Designing an antibody Fv against dihydrofolate reductase

The target is dihydrofolate reductase, the enzyme that reduces dihydrofolate to tetrahydrofolate. The binder is an antibody Fv, made of heavy-chain and light-chain variable domains.

Target sequence: MAHVIGDRVRTLVDAPAGWPGAASFPAGTEGTVSGLPVKPSTDYGVVLDGDPDQLPASYEPDEITAAD

Starting design: VH: QVQLVQSGAEVKKPGASVKVSCKASGYFFAAYYLNWMRQAPGQGLEWMGWIIPHKGITKYADKFQGRVTFTLDTSISTAYMELSRLRSDDTAVYYCARIKWTYLAADYWGQGTLVTVSS VL: DVVMTQSPLSLPVTLGQPASISCRSSQSLLDSDGYTFLHWYLQKPGQSPQLLIYKVSNRFSGVPDRFSGSGSGTDFTLKISRVEAEDVGVYYCMQLSDGTYTFGQGTKLEIK

Folding the sequences together gives this model.
Amino acid sequence: MAHVIGDRVRTLVDAPAGWPGAASFPAGTEGTVSGLPVKPSTDYGVVLDGDPDQLPASYEPDEITAAD
Amino acid sequence: QVQLVQSGAEVKKPGASVKVSCKASGYFFAAYYLNWMRQAPGQGLEWMGWIIPHKGITKYADKFQGRVTFTLDTSISTAYMELSRLRSDDTAVYYCARIKWTYLAADYWGQGTLVTVSS
Amino acid sequence: DVVMTQSPLSLPVTLGQPASISCRSSQSLLDSDGYTFLHWYLQKPGQSPQLLIYKVSNRFSGVPDRFSGSGSGTDFTLKISRVEAEDVGVYYCMQLSDGTYTFGQGTKLEIK
């Protein structure tokens, strides 16, 4: 399923904390697509709700789904 | 394909600085960390630190704190590592590598940059 | 910092035979969220390291199924079910905890 920048998505995998004090986000967290894949990669950049740093995190197409 | 292409070999004298570049292509640059590692001749791998391209958040290994600086030019998908006050035991191959959020492992590595520090 | 200790440091293996490499950490790698970031790399002669196994037991894309990883806590193992000539090189474990990565010393695998 193709997504565009601004789309609301829900994660299907956990996003662990990358450093001390960073947030972690369980599967099911909602977010907004902020970056599109650059060939040959298929990964999207997604900014997860509740991330105080508002960092795009990389997700494969099968690691996210449309949010209702 | 996903690639990290590093700048060419350098020869430096003790006390100088070196700046190694790492140009990324084939993926959304801002959504991954970049690790920097080095490997002295005949020795094992040593982690130097990481940078998050969006926002420029960095972590340096304690050994290099105060001598190493990571920077970015996101407009050309390029990361830089600068190591100052070089010593002969800084002679090594320096690597950049991409880290994916979901497993926090370095999955694609640059080809390496040999830095030789000799008097 | 967490110290990673590999054994053996030198591993001569007969072609077609199994190989096993151990990696031990100075403290548990099980974090408070239940994750273990223990990864395995192969550095073939003259090449950059390449990812084999991530998060203890997951094979990276394109890695043959003769490679497997296992372990928990402080003890981890990489196994090669039947060594091939292309498996020659130095194997490293790498861990992440508290935002800091550390490597084992490396295990040099050779065909004898």

The site consists mostly of loops, with a few strand residues. The target offers nonpolar surface at Pro16, Trp19, Leu55, Pro56 and Tyr59, along with the acidic Asp14, Asp43, Asp53, Glu60 and Glu63. The starting design meets it with all three heavy-chain CDR loops and light-chain CDR-L1. Numbering runs sequentially along each chain and follows no antibody scheme.

All structures and binding effects here are a computational model's estimates, and none has been measured. Each mutant is built on, and compared with, the best design so far, called the reference.

1. The replacements heavy-chain Y33R + light-chain G99A are predicted to roughly match the reference, so the starting design stays. Heavy-chain Arg33 lies against target Trp19, as the tyrosine does. Light-chain Ala99 rests on target Trp19 and Pro20, which the glycine only grazes, but the closer contact brings the pair no net gain.

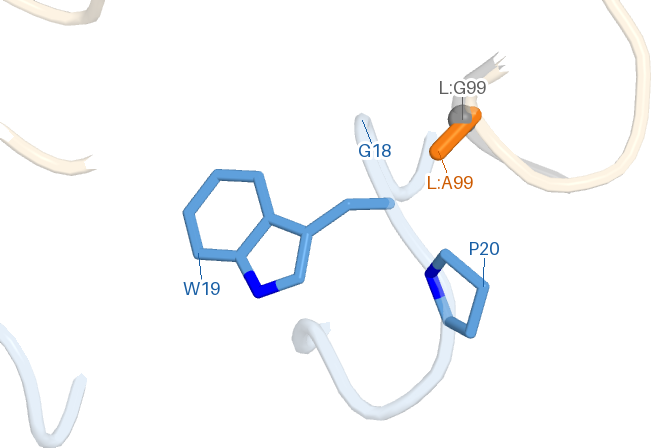
Light-chain G99A beside target Gly18, Trp19 and Pro20, with the old side chain in gray, the new one in orange and target residues in blue. Here and below, any dashes link polar atoms that lie close in one sampled model; the text follows the consensus of the predictions, so the two can differ.

2. Consider heavy-chain W50G. It leaves predicted binding about the same and is not kept. Heavy-chain Trp50, in CDR-H2, presses against target Trp19, and glycine gives up that contact. Heavy-chain Tyr33, Ile52 and Ile57 also meet this target residue in the reference, which may explain why so large a ring can be spared.

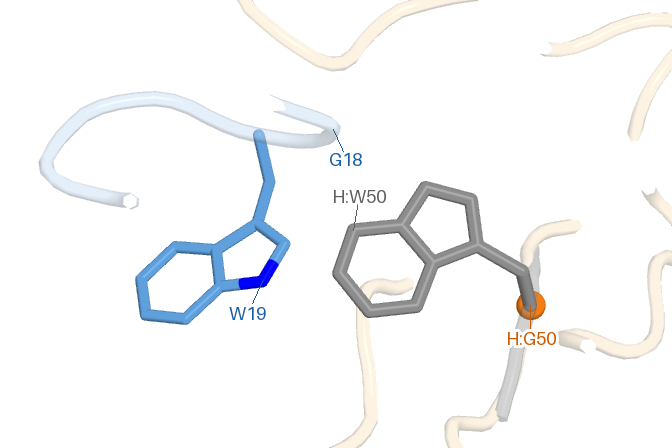
Heavy-chain W50G near target Gly18 and Trp19.

3. Between the reference and the heavy-chain T102Y mutant, the better predicted binder is the reference. Heavy-chain Thr102, in CDR-H3, sits against target Tyr59. The mutant cannot be placed reliably on the target, so its contacts are unknown. A reasonable inference is that the space suits a small side chain and cannot easily take an aromatic ring.

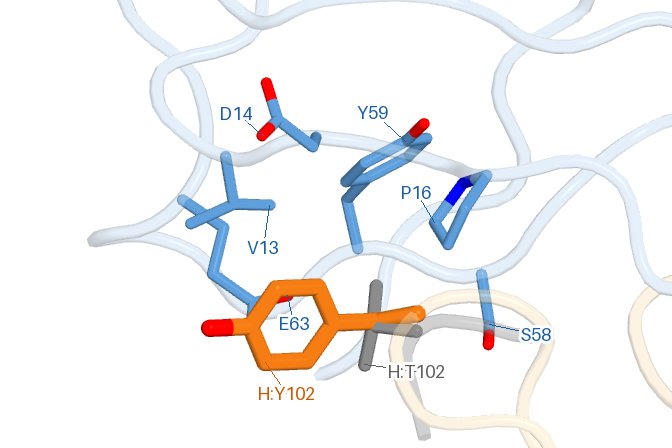
Heavy-chain T102Y with target Val13, Pro16, Tyr59 and Glu63.

4. With heavy-chain F28Y + G56P, predicted binding goes up, and this mutant becomes the reference. In CDR-H1, heavy-chain Tyr28 keeps the phenylalanine's contacts with target Gly35 and Gly45 but loses target Pro56. Heavy-chain position 56 makes no lasting contact as either glycine or proline. The contacts do not explain the gain; proline may stiffen CDR-H2, but neither replacement is tested alone.

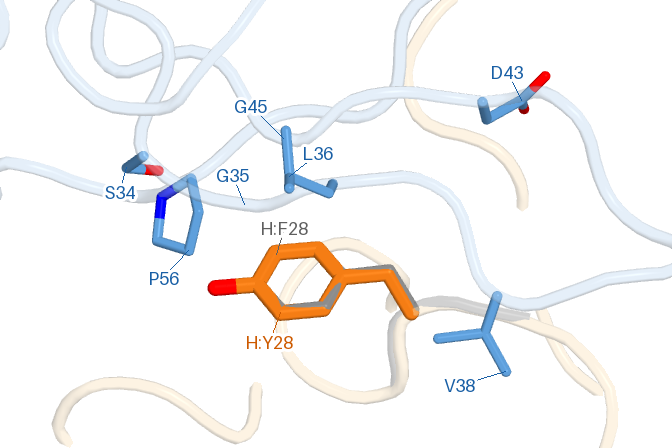
Heavy-chain F28Y with target Gly35, Gly45 and Pro56.

5. Set against the reference, heavy-chain Y32R + Y33H is predicted to perform about equally and is not kept. Heavy-chain Arg32 loses the tyrosine's hydrogen bond to target Asp43 and only brushes target Ser58, while heavy-chain His33 still meets target Trp19. CDR-H1 backbone hydrogen bonds to target Ser41 and Ser58 also disappear. New salt bridges may compensate, joining heavy-chain Arg98 to target Asp43 and heavy-chain Lys100 to target Glu60.

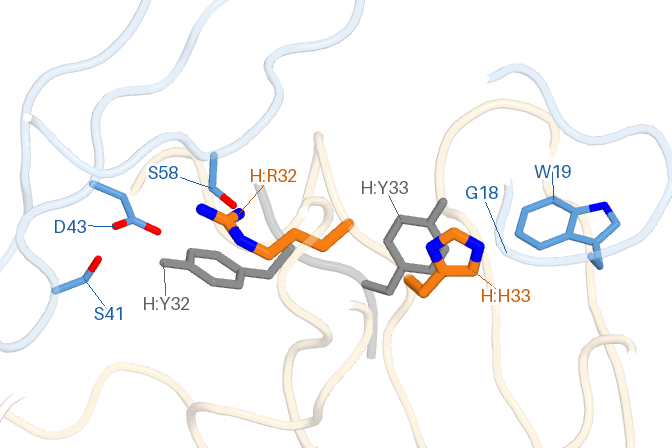
Heavy-chain Y32R + Y33H with target Trp19, Asp43 and Ser58.

6. Take heavy-chain Y28F + K100F. The pair hurts predicted binding severely, and no dependable bound structure emerges. In the reference, heavy-chain Lys100 forms salt bridges with target Asp43 and Glu63 and hydrogen-bonds to the backbone of target Ser58. A phenylalanine side chain can do none of this. Since the starting design accommodates heavy-chain Phe28, the lost lysine is the likelier cause, although it is not isolated.

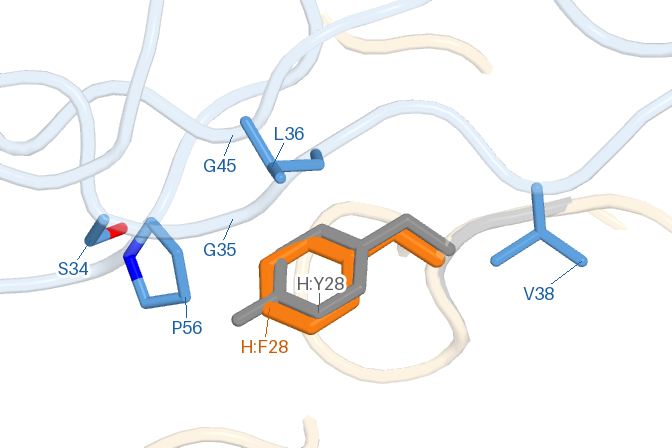
Heavy-chain Y28F, laid onto the earlier design's pose, near target Gly35, Gly45 and Pro56.

7. Of the reference and the heavy-chain K55Y + light-chain F37V mutant, neither is clearly the better predicted binder, so the reference stays. Heavy-chain Tyr55 gives up the lysine's salt bridge to target Asp53, while light-chain Val37 keeps contact with target Pro16. Light-chain Tyr35 loses its hydrogen bond to target Asp14, but light-chain Asp33 gains one to target Ser24. The losses and gains may offset each other.

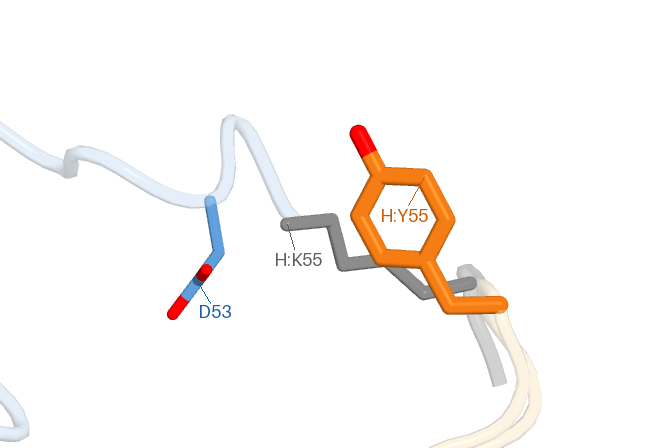
Heavy-chain K55Y beside target Asp53.

8. With heavy-chain G26W + T102V, predicted binding rises, and both replacements enter the reference. Heavy-chain Trp26 adds packing against target Pro40 and still hydrogen-bonds to target Ser41 through its backbone. Heavy-chain Val102, shaped like threonine but nonpolar, touches target Val13 as well as Tyr59. Next door, heavy-chain Trp101 gains contacts with target Pro16 and Phe25. Better nonpolar packing plausibly outweighs losses such as the salt bridge from heavy-chain Lys100 to target Asp43, though the credit cannot be divided.

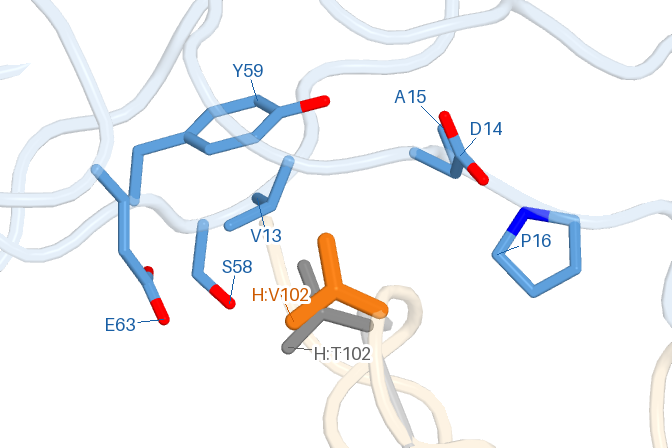
Heavy-chain T102V with target Val13, Pro16 and Tyr59.

9. The replacement heavy-chain Y32N is predicted to underperform the reference. The tyrosine lies across target Asp43 and Ser58 and hydrogen-bonds to the aspartate, whereas the shorter asparagine only hydrogen-bonds to the serine. Heavy-chain Trp26 also loses hold of target Pro40 and Ser41. Since arginine is tolerated in mutant 5, albeit with a second replacement, side-chain size may matter here more than the ring itself.

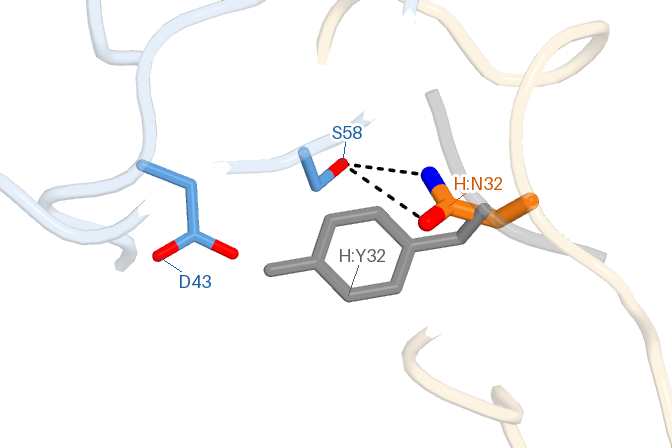
Heavy-chain Y32N beside target Asp43 and Ser58.

10. Now consider heavy-chain Y33T + Y103R. The pair helps predicted binding and is carried forward. Heavy-chain Tyr103 scarcely reaches target Glu63, whereas arginine forms a salt bridge with target Glu60, and heavy-chain Lys100 regains target Asp43. Heavy-chain Thr33 gives up the contact with target Trp19. More positive charge facing an acidic patch is a plausible explanation, but the threonine may contribute too.

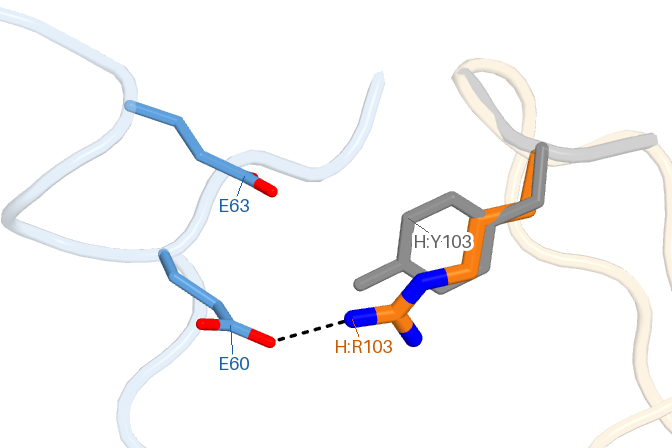
Heavy-chain Y103R beside target Glu60 and Glu63.

11. Between the reference and the light-chain D33R + G99S mutant, the better predicted binder is the reference, by far. Light-chain Arg33 and Ser99 settle against target Ser24 and Pro20 respectively, where the old residues hardly touch. Meanwhile, hydrogen bonds from heavy-chain Ala31 to target Ser58 and from heavy-chain His54 to target Gln54 are lost. Added bulk or altered charge on the light chain may shift the fit of the heavy chain.

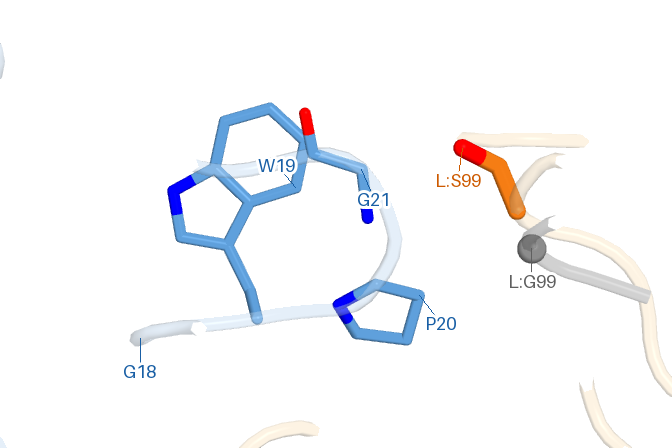
Light-chain G99S near target Gly18, Trp19, Pro20 and Gly21.

12. With heavy-chain K100S + light-chain Y35A, predicted binding goes down. The serine loses the lysine's salt bridges to target Asp43, Glu60 and Glu63, although heavy-chain Arg103 picks up the last of these. The alanine loses the tyrosine's hydrogen bond to target Asp14 and its packing on target Asp14 and Pro16. Heavy-chain Trp101 also loses target Pro16 and Phe25. Either shortened side chain, or both, could account for the decline.

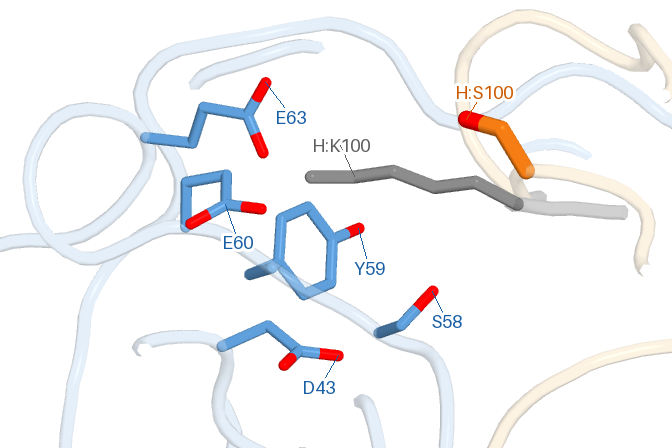
Heavy-chain K100S with target Asp43, Ser58, Glu60 and Glu63.

13. Set against the reference, heavy-chain I57P + V102D is predicted to fall far short, and its position on the target is uncertain. In the reference, heavy-chain Ile57 rests on target Trp19 and Leu55, and heavy-chain Val102 on target Val13 and Tyr59. Aspartate would bring a charge into nonpolar surroundings close to target Glu63, and proline could distort CDR-H2. Both explanations are inferences, and the pair does not separate them.

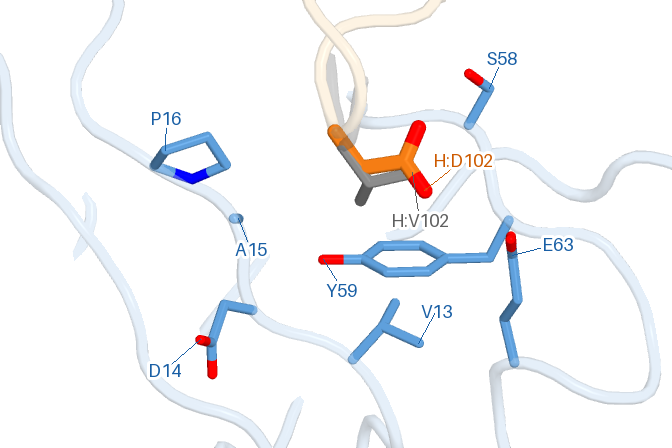
Heavy-chain V102D, laid onto the earlier design's pose, near target Val13, Tyr59 and Glu63.

14. Take heavy-chain W50L + K55T. The pair weakens predicted binding greatly. Heavy-chain Leu50 loses the contact with target Trp19, and heavy-chain Thr55 trades the salt bridge to target Asp53 for a faint touch on target Leu55. Similar losses are tolerated separately in mutants 2 and 7, but those retain heavy-chain Tyr33. With that ring gone, target Trp19 may depend more on heavy-chain Trp50, or the two losses may compound.

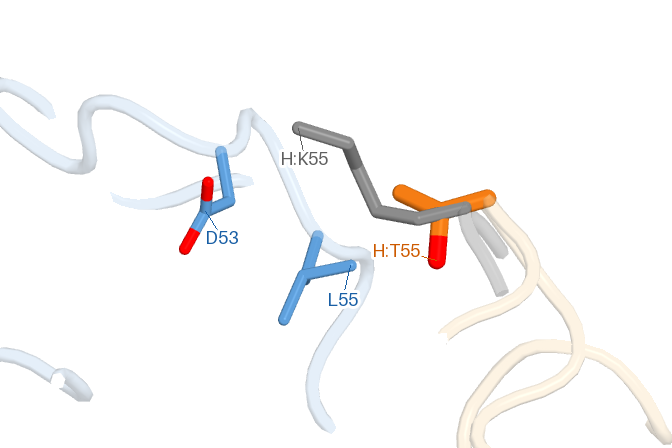
Heavy-chain K55T beside target Asp53 and Leu55.

15. Of the reference and the heavy-chain Y27R + W50Y mutant, the reference is expected to bind much better. Heavy-chain Arg27 makes firmer contact with target Val38 than the tyrosine does, but heavy-chain Trp26 loses target Pro40 and heavy-chain Ala31 loses target Pro56. Heavy-chain Tyr50 only skims target Trp19 and Pro20. A displaced CDR-H1, thinner cover over target Trp19, or both could be responsible.

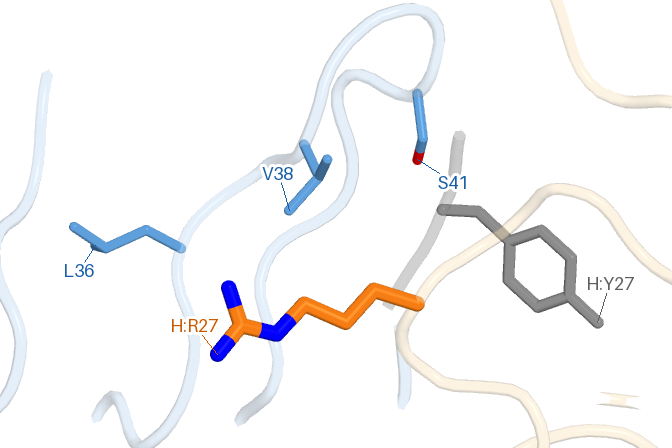
Heavy-chain Y27R near target Leu36, Val38 and Ser41.

16. With heavy-chain Y28Q, predicted binding goes up, and the mutant becomes the reference. The tyrosine lies on target Gly35 and Gly45. Glutamine keeps the first of these contacts and hydrogen-bonds to the backbone of target Gly35, Leu36 and Asp43. Its amide can both donate and accept hydrogen bonds, which probably suits this exposed backbone better than a ring does. The gain belongs to this single replacement, and it comes even though heavy-chain Lys100 loses its salt bridges to target Asp43 and Glu60.

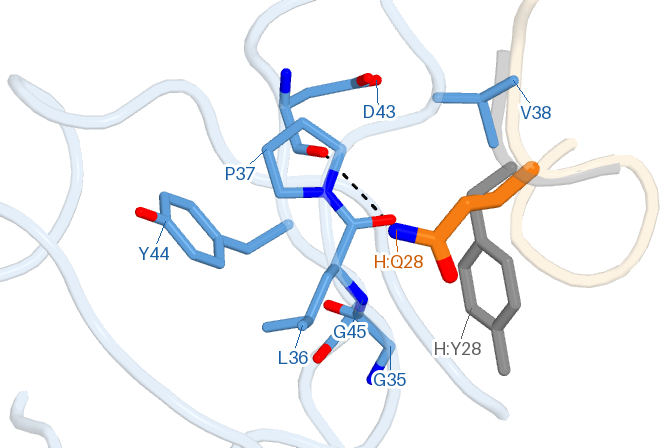
Heavy-chain Y28Q with target Gly35, Leu36, Asp43 and Gly45.

17. The replacement heavy-chain V102W is predicted to underperform the reference by a wide margin. Tryptophan keeps the valine's contacts with target Val13 and Tyr59 and adds target Ala15. However, heavy-chain Lys100 loses its hydrogen bonds to target Ser58, and heavy-chain Trp101 no longer packs against target Pro16. Together with mutant 3, this suggests that a large ring here crowds the rest of CDR-H3 out of place.

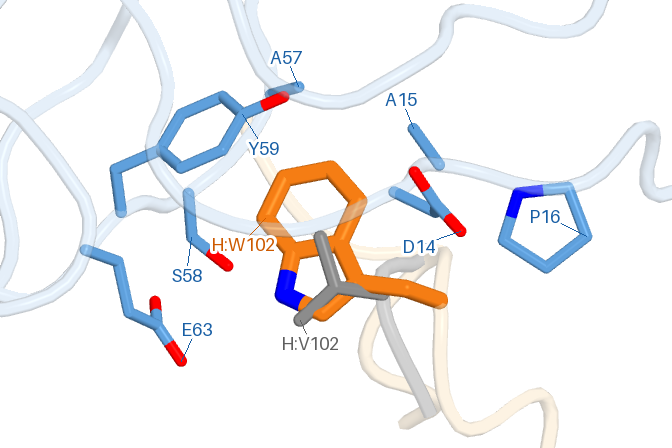
Heavy-chain V102W with target Ala15, Pro16, Ser58 and Tyr59.

18. Consider heavy-chain Q28Y + W101L. The pair hurts predicted binding and is not kept. Heavy-chain Tyr28 returns to target Gly35 and Gly45 without the glutamine's hydrogen bonds. Heavy-chain Leu101 keeps target Ala57 but loses the tryptophan's contacts with target Ala15, Pro16 and Phe25. Reversing the replacement of mutant 16 should be costly by itself, so the leucine's share is uncertain.

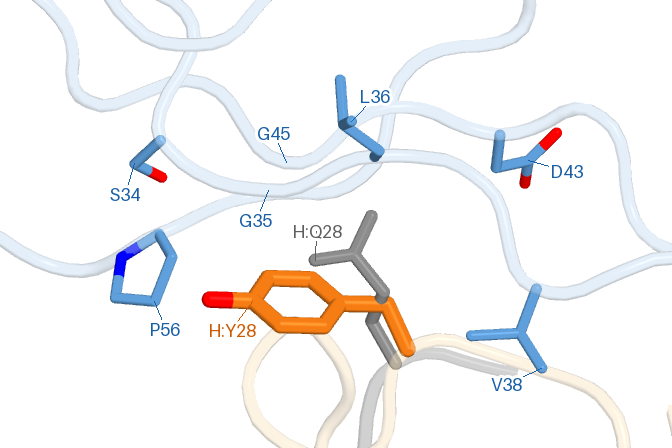
Heavy-chain Q28Y with target Gly35, Leu36, Asp43 and Gly45.

The best design overall is mutant 16, which has a confidently modelled interface and is predicted to bind far better than the starting design. It differs from the start by heavy-chain G26W + F28Q + Y33T + G56P + T102V + Y103R, and its light chain is unchanged.

Final design: VH: QVQLVQSGAEVKKPGASVKVSCKASWYQFAAYTLNWMRQAPGQGLEWMGWIIPHKPITKYADKFQGRVTFTLDTSISTAYMELSRLRSDDTAVYYCARIKWVRLAADYWGQGTLVTVSS VL: DVVMTQSPLSLPVTLGQPASISCRSSQSLLDSDGYTFLHWYLQKPGQSPQLLIYKVSNRFSGVPDRFSGSGSGTDFTLKISRVEAEDVGVYYCMQLSDGTYTFGQGTKLEIK

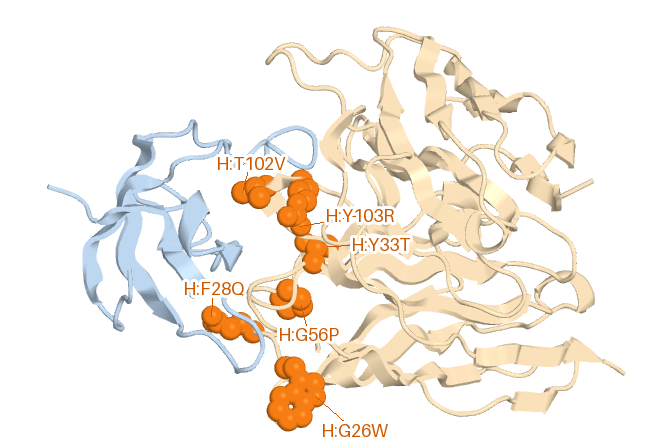
The whole final complex, with the target in pale blue, the binder in pale orange and the side chains that differ from the start as orange spheres.

The predictions favor an interface carried mainly by the heavy chain. In CDR-H3, they favor a small nonpolar side chain, heavy-chain Val102, against target Val13 and Tyr59, with the broad ring of heavy-chain Trp101 over target Ala15, Pro16, Phe25 and Ala57. On either side, heavy-chain Lys100 and Arg103 supply positive charge near target Glu60 and Glu63, although the arginine's salt bridge is not among the final contacts. Support for these four residues comes largely from paired replacements.

In CDR-H1, single replacements favor the amide of heavy-chain Gln28 against the target backbone around Gly35, and the large side chain of heavy-chain Tyr32 over target Asp43 and Ser58. Heavy-chain Trp26 adds a ring on target Pro40. In CDR-H2, the favored design covers target Trp19 with the nonpolar heavy-chain Trp50, Ile52 and Ile57, and pairs heavy-chain Lys55 with target Asp53. Light-chain Tyr35 and Phe37 cover target Pro16.

The predictions argue against a large ring at heavy-chain position 102, probably against an acid there, and against shortening heavy-chain Tyr32 to asparagine. With less certainty about the individual causes, they also discourage removing the charge of heavy-chain Lys100, trimming light-chain Tyr35, enlarging light-chain positions 33 and 99 together, and replacing heavy-chain Trp50 once heavy-chain Tyr33 is gone.